The target is a helix-turn-helix transcriptional regulator from Brucella, or possibly one domain of it: MAAKQARSSDRHSSKLYLHEWLKKKQLTAEGLAEKLNTSKSVVSKLANGRQQYTQDWLERISFVFNCDPVALLRDPDCESADEILKKLDKDARERALKVLKALT

The starting binder is a 119-residue nanobody, numbered sequentially along its chain: EVQLVESGGGVVQPGGSLRLSCAASGSITRRKIMAWYRQAPGKQRELVALILTSGGTDSADSVKGRFTISRVNAKDTVYLQMNSLRPEDTALYYCYMRLYGGFSPTNYWGQGTLVTVSS

Modelled complex:
Amino acid sequence: MAAKQARSSDRHSSKLYLHEWLKKKQLTAEGLAEKLNTSKSVVSKLANGRQQYTQDWLERISFVFNCDPVALLRDPDCESADEILKKLDKDARERALKVLKALT
Amino acid sequence: EVQLVESGGGVVQPGGSLRLSCAASGSITRRKIMAWYRQAPGKQRELVALILTSGGTDSADSVKGRFTISRVNAKDTVYLQMNSLRPEDTALYYCYMRLYGGFSPTNYWGQGTLVTVSS
């Protein structure tokens, strides 16, 4: 009995956090499908990885969620540098960016 | 600062056609999605059509087959070709742009162009 090695999702695609984003936006798969003018089945397949997302799908979904398309590829519950910087006023943001650049 | 300027609205008889245009002023280096919305009297603003970075489009069921969104030069001007117009298409039509690739999406709205469909 040999377990078949699953293909790594890391080859050319990152995980789409659609389930987590739906929860954050308090929107059902049905609700998103309606806004995208597509079926619940398509949304569900994208969410569980049974259908590969495309750049167009990321743009369509992020348009509904009012977020950057690449944000969909990160866990929305993990605070990102972008989210931290958004909370800062302009002067604090500039200082934070200088610190971040110095670390590189 | 981006400003969106719509034009092409007017009064037209049922069954007629209009072409709306929206030009963006300013320097736009970020990737963007553009769209047309409309708001009829007493109703909420609704999405009519959008055009993706790739040039892919989508439109509301109520206008599918009659309205076409398009882009010239893949840059800062979009059109809405409106055919087979009906009285229920009467509304203020807004151009919309979503810029992304910064800290958060930046949204811009035009002031709107009025379309009146009446006999």

The site spans helices and loops. The target's F63 sits against a hydrophobic patch formed by the nanobody's I33, Y37, L47, L50 and Y96. The nanobody's CDR2 loop meets the charged target residues D56, E59 and R60, while CDR3 runs along the target from N66 to P69. All structures and effects here are computed, so real binding may differ. Each mutant is built on the working design, meaning the best one so far, and compared with it.

The first mutant is L52F, in CDR2, and it should come out behind the starting design. Leucine rests against the target's D56 and R60, whereas phenylalanine lies against E59 and R60. The binder's Y37 and Y96 also lose their packing with target F63, which suggests that the larger ring changes how the nanobody sits.

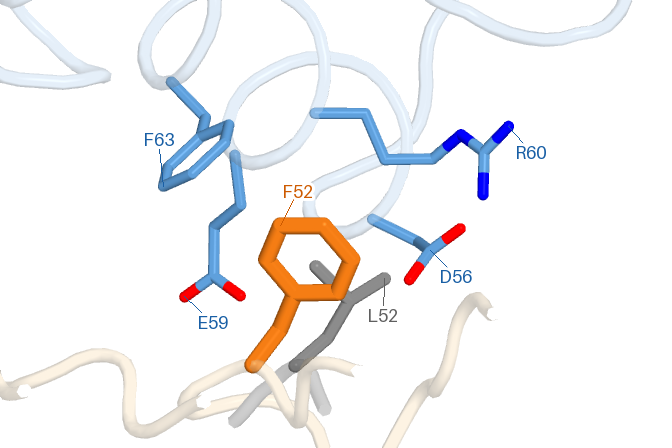
L52F near target D56, E59, R60 and F63, with the old side chain in gray, the new one in orange and target residues in blue. Only one of the repeated predictions is pictured each time, with dashes for its possible hydrogen bonds; the discussion ignores those that don't recur across predictions.

With G102V, in CDR3, the binder is predicted to hold the target more loosely. Glycine only grazes the target's D68, and valine finds no lasting contact. The contacts explain little here, though a branched side chain may restrict the loop.

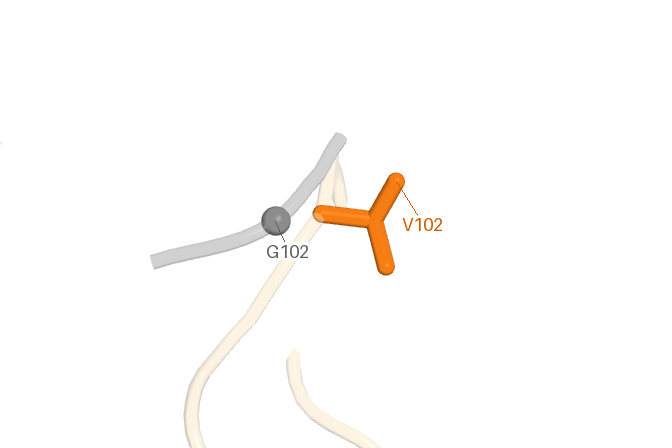
G102V, with no target residue close enough to draw.

T53M, in CDR2, has a favorable predicted effect on binding. The backbone hydrogen bond to target E59 stays, while threonine's side-chain bond gives way to methionine packing against the same residue. A few packing contacts disappear elsewhere, but the binder's R31 gains a salt bridge to target D68, and its S54 a backbone hydrogen bond to E59. T53M joins the working design.

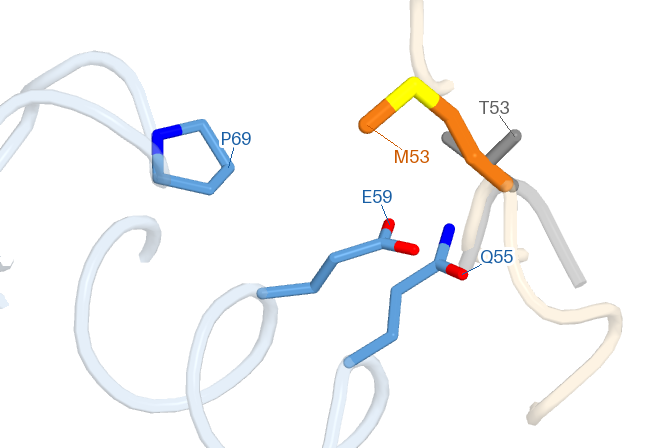
T53M beside target Q55, E59 and P69.

Together, the CDR3 mutations F103G and S104T make for a better predicted binder. Position 103 gives up its packing against target D82 and E83, and position 104 has no stable contact before or after. The neighboring G102 gains a backbone hydrogen bond to target D68, perhaps because the loop is more flexible. Neither mutation can take the credit alone, and both are carried forward.

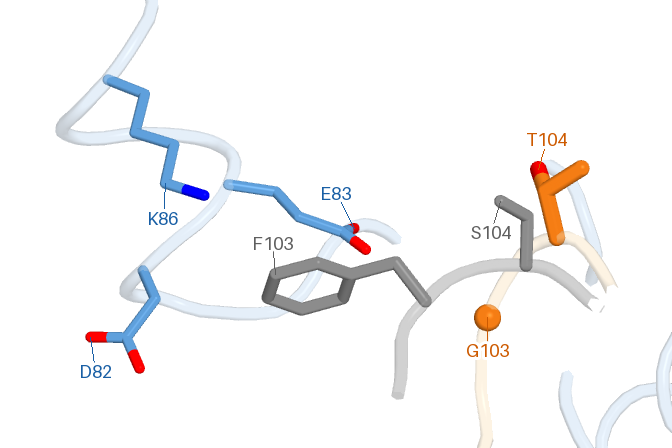
F103G and S104T, shown with target D82, E83 and K86.

The mutant combining R31T in CDR1 with Y96F in CDR3 is expected to associate far less readily than the working design. F96 settles against target F63, which tyrosine was only brushing, but threonine cannot replace R31's salt bridge to target D68. The binder's G102 loses its bond to D68 too. Letting go of that aspartate is a plausible cause, although the two mutations are not separated.

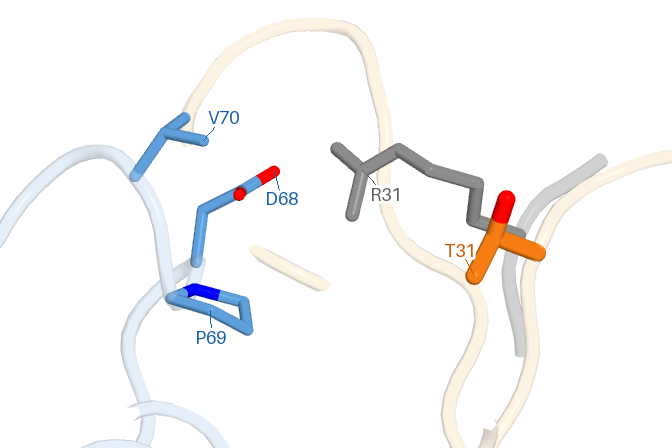
R31T near target D68, P69 and V70.

With Y100N, in CDR3, the interface is likely much worse. The tyrosine lies across target D68 and P69, while the smaller asparagine keeps only P69, and the binder's R31 loses its salt bridge. Extra packing around target F63 does not make up the difference, so the broad ring seems important.

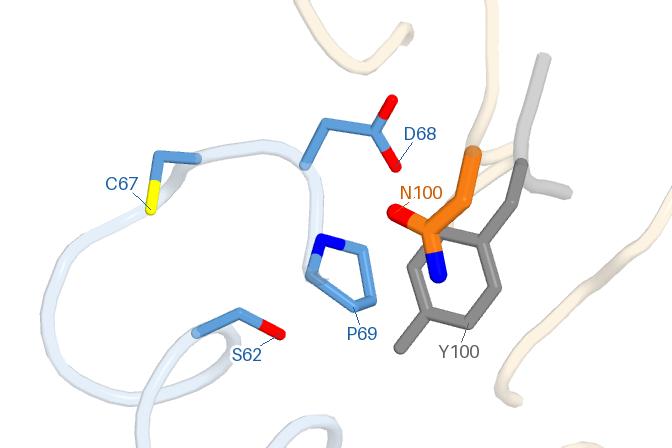
Y100N with target S62, C67, D68 and P69.

Pairing S54A in CDR2 with Y100Q should leave the binder far behind the working design. Alanine loses serine's packing against target Q55 and its hydrogen bonds to D56 and E59. Glutamine only skims the surface that tyrosine covered. Two loops lose contacts at once, and either or both could be responsible.

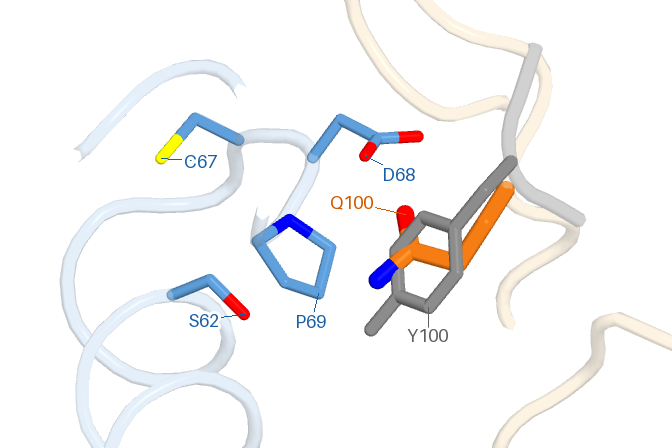
Y100Q with target S62, C67, D68 and P69.

After Y100R and G102N, the modelled grip on the target is far looser. Y100's packing goes, as do G102's backbone hydrogen bonds to target D68 and R74. Arginine might seem a natural partner for D68, yet it hardly reaches it, and the binder's existing salt bridge from R31 is lost. An opposite charge nearby does not guarantee a pairing.

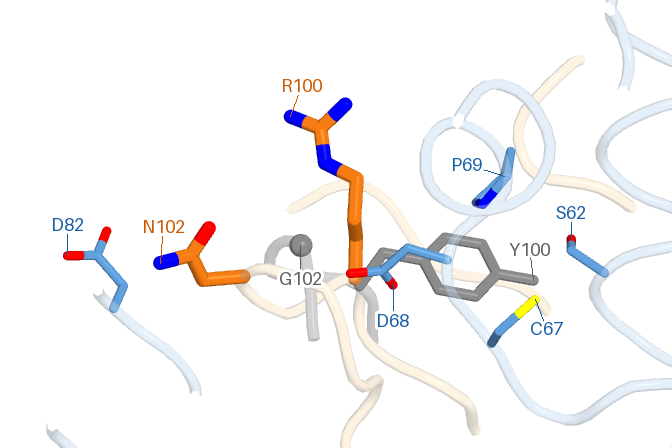
Y100R and G102N among target S62, C67, D68, P69 and D82.

Combining the reversion M53T with R98Q in CDR3 has essentially no predicted effect on binding. Threonine recovers its side-chain hydrogen bond to target E59, and the binder's R31 salt bridge disappears. Glutamine still rests against target F63 and bonds to N66. The mutations could each be neutral or could cancel out, and the pair is not kept.

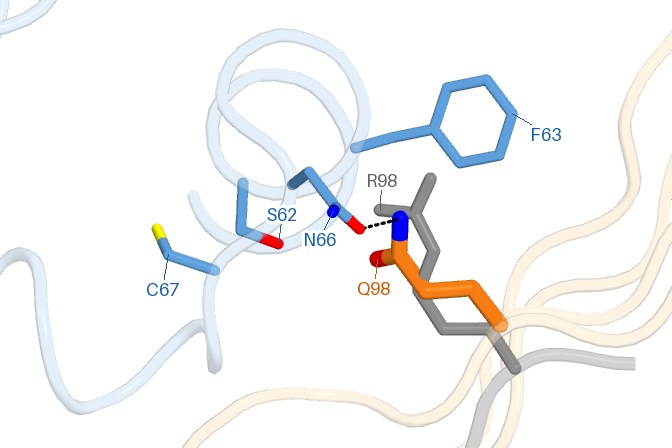
R98Q beside target S62, F63, N66 and C67.

M53R makes for a much worse predicted binder. Arginine keeps the backbone hydrogen bond to target E59, but loses methionine's packing and forms no salt bridge in return. The binder's R31 also parts from target D68. Despite the acidic neighbor, this position appears to reward packing more than positive charge.

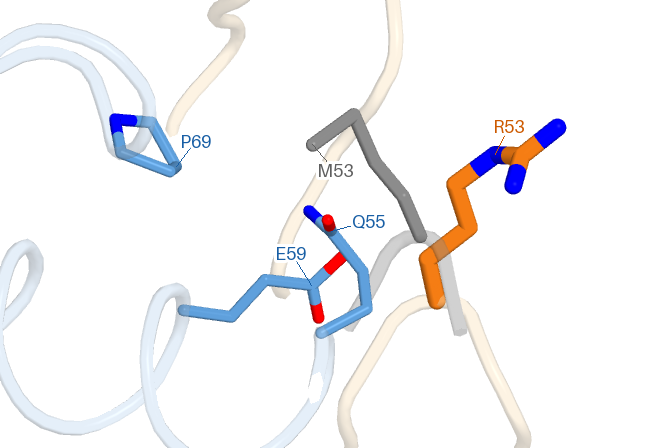
M53R beside target Q55, E59 and P69.

With R98Q alone, the nanobody is expected to associate more readily than the working design. Glutamine preserves arginine's hydrogen bonds to target N66 and the F63 backbone, and its packing against both. Meanwhile the binder's A35 and Y37 close in on F63, and I33 on target E59, possibly because the shorter side chain allows a snugger fit. R98Q is carried forward. The earlier pair differs from this mutant only by M53T, which implies that losing methionine cancelled the gain.

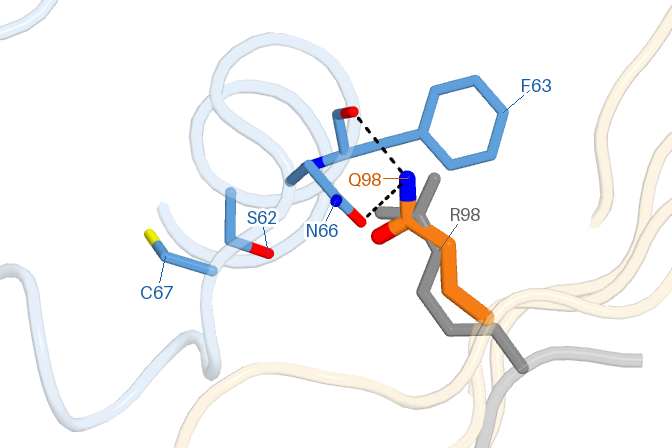
R98Q and the target residues S62, F63, N66 and C67.

The interface with L52V and D58G, both in CDR2, is likely far worse. Leucine spans target D56, E59 and R60, but valine reaches only E59, and glycine removes the salt bridge to R60. The binder's M53 loses its packing as well. Stripping R60 of two partners probably matters, though each mutation's share is unknown.

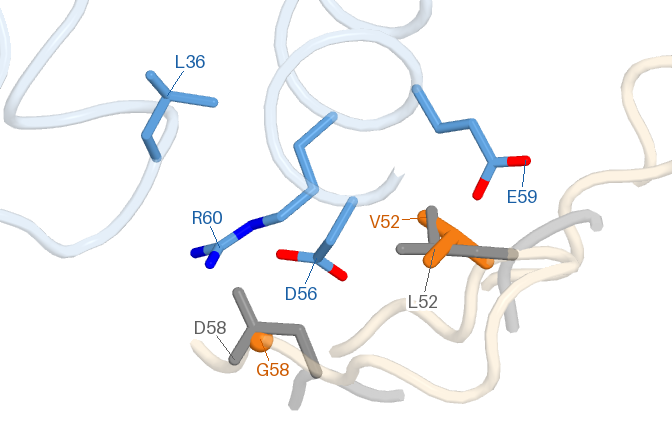
L52V and D58G with target L36, D56, E59 and R60.

A mutant carrying M53H and Q98L should fall far behind the working design. Histidine keeps the backbone bond to target E59 but lacks methionine's packing against E59 and P69. Leucine still touches target F63, but its hydrocarbon side chain cannot make glutamine's hydrogen bonds. The binder's R31 and G102 also release target D68, so the losses extend beyond the mutated positions.

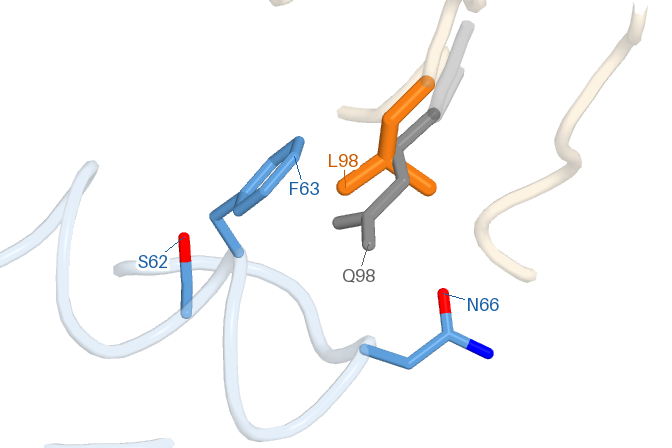
Q98L next to target S62, F63 and N66.

After S54T and G56A in CDR2, the binder is predicted to hold on about as tightly as before. Threonine retains a hydroxyl and the hydrogen bond to target D56, adding packing against Q55 and D56 and a backbone bond to E59. The binder's position 56 stays at the fringe either way. The added contacts bring no clear gain, and the working design stands.

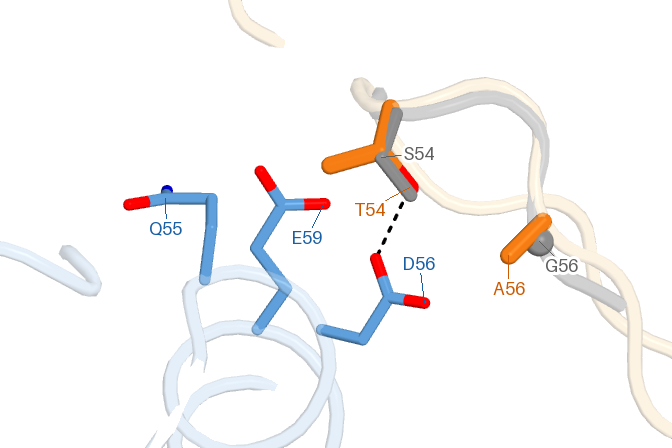
S54T and G56A near target Q55, D56 and E59.

The computed effect of G102K on binding is about neutral. Glycine's backbone hydrogen bond to target D68 goes, and lysine finds no regular partner, so that bond appears dispensable here. Valine fared worse in an earlier design, perhaps because it branches next to the backbone, but the contacts do not settle this. Glycine stays.

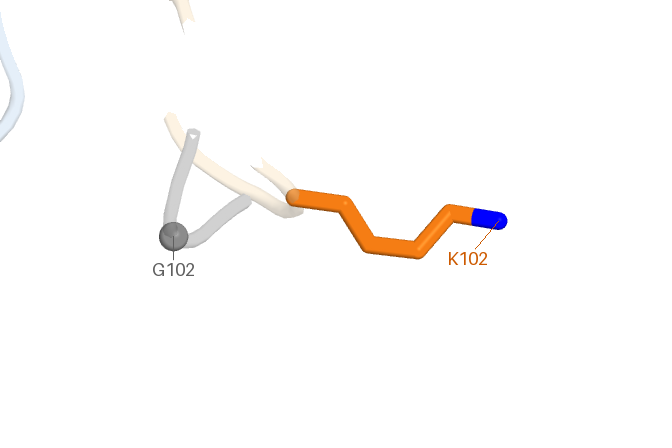
G102K, with the old binder laid onto the new pose and no target residue close enough to draw.

R31Y with M53K makes for a far worse predicted binder. The pair replaces both the arginine that bridges to target D68 and the methionine lying against E59 and P69. No reliable bound arrangement emerges, so there are no new contacts to interpret.

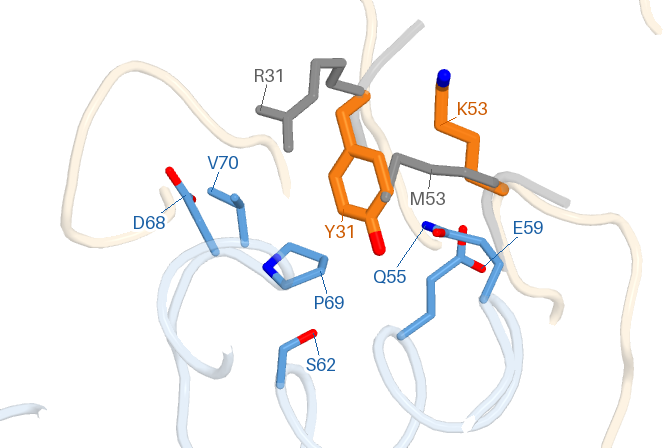
M53K and R31Y with target Q55, E59, S62, D68, P69 and V70.

A nanobody with R31A and G102F is expected to associate much less readily. Both original residues engage target D68, one through charge and the other through its backbone. The mutant's placement on the target is again uncertain, so blaming the loss of those links is only an inference.

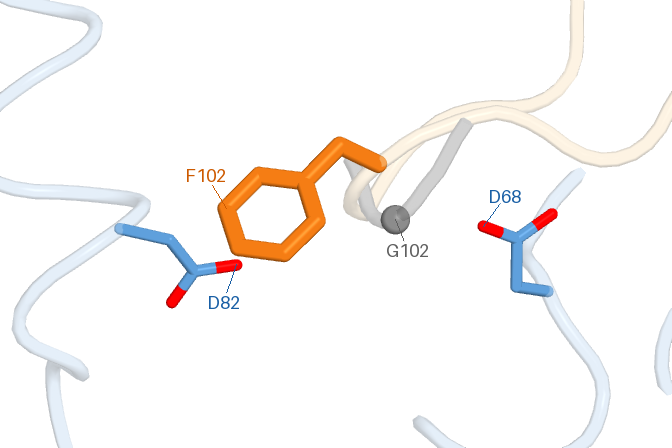
G102F with target D68 and D82.

With S54W, the interface is likely on a par with the working design's. Tryptophan also hydrogen-bonds to target D56 and leans against it, while the binder's L52 loses its contact there. The position seems to have room for a large side chain, but the mutation is not kept.

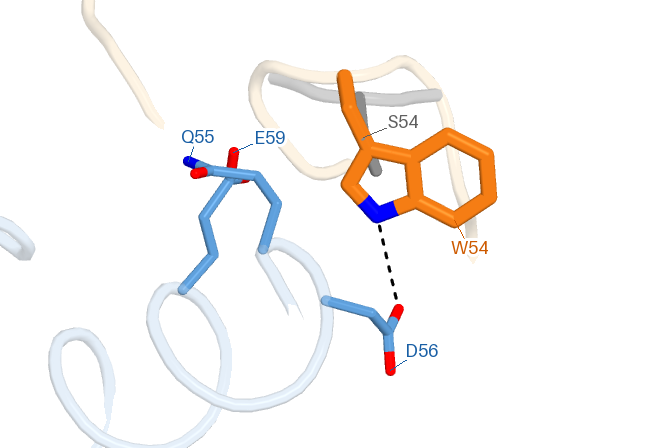
S54W near target Q55, D56 and E59.

The CDR3 pair Q98H and P105A should come out behind the working design. Histidine packs against target F63, N66 and C67, but trades glutamine's hydrogen bonds for one to the C67 backbone. Alanine keeps proline's contact with C67 and loses N66. The thinner contact with N66 may contribute, as may the loss of the binder's R31 salt bridge.

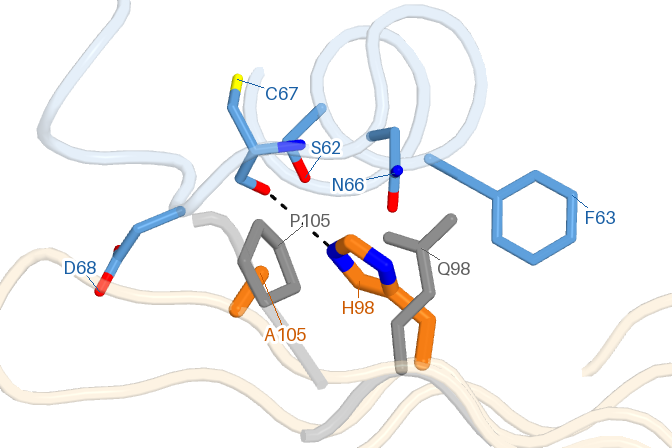
Q98H and P105A with target S62, F63, N66, C67 and D68.

The best design overall carries T53M, R98Q, F103G and S104T. It is predicted to bind far better than the starting nanobody, with a confidently modelled interface.

Its sequence is: EVQLVESGGGVVQPGGSLRLSCAASGSITRRKIMAWYRQAPGKQRELVALILMSGGTDSADSVKGRFTISRVNAKDTVYLQMNSLRPEDTALYYCYMQLYGGGTPTNYWGQGTLVTVSS

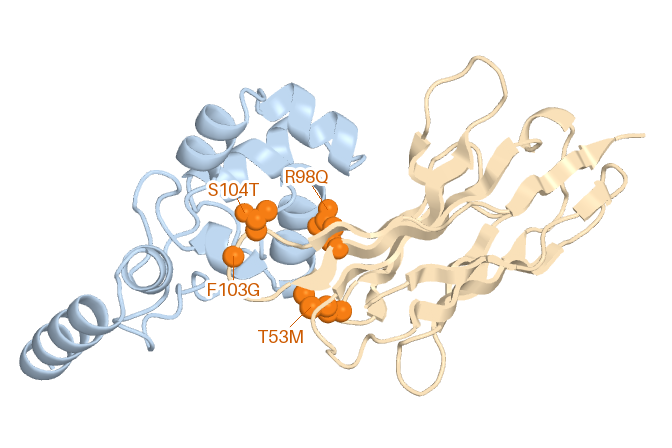
The whole final complex, with the target in pale blue, the binder in pale orange and side chains that differ from the start as orange spheres.

For this target, the predictions favor a hydrophobic cradle around its F63, supplied by the binder's I33, A35, Y37, L47, L50 and Y96. At the cradle's edge, binder position 98 does best with glutamine, which hydrogen-bonds to target N66 and the F63 backbone. Leucine and histidine there appear only in double mutants, both of which lose ground.

Along CDR2, the favored residues are leucine at 52, methionine at 53 to pack against target E59 and P69, and aspartate at 58 to pair with target R60. Binder position 54 is more forgiving, accepting serine, threonine or tryptophan, all of which bond to target D56. Around target D68 and P69, the predictions favor a binder with arginine at 31 and a tyrosine ring at 100, along with the G103 and T104 pair. The case for R31 and D58 rests on their contacts and on double mutants, so it is less direct.

The changes to avoid in the binder are phenylalanine at 52, valine at 102, non-aromatic polar residues at 100 and positive charge at 53. Although the site is rich in acidic residues, no mutant that adds an arginine or lysine improves predicted binding. The predictions favor keeping the salt bridges from R31 and D58 and packing closely around them.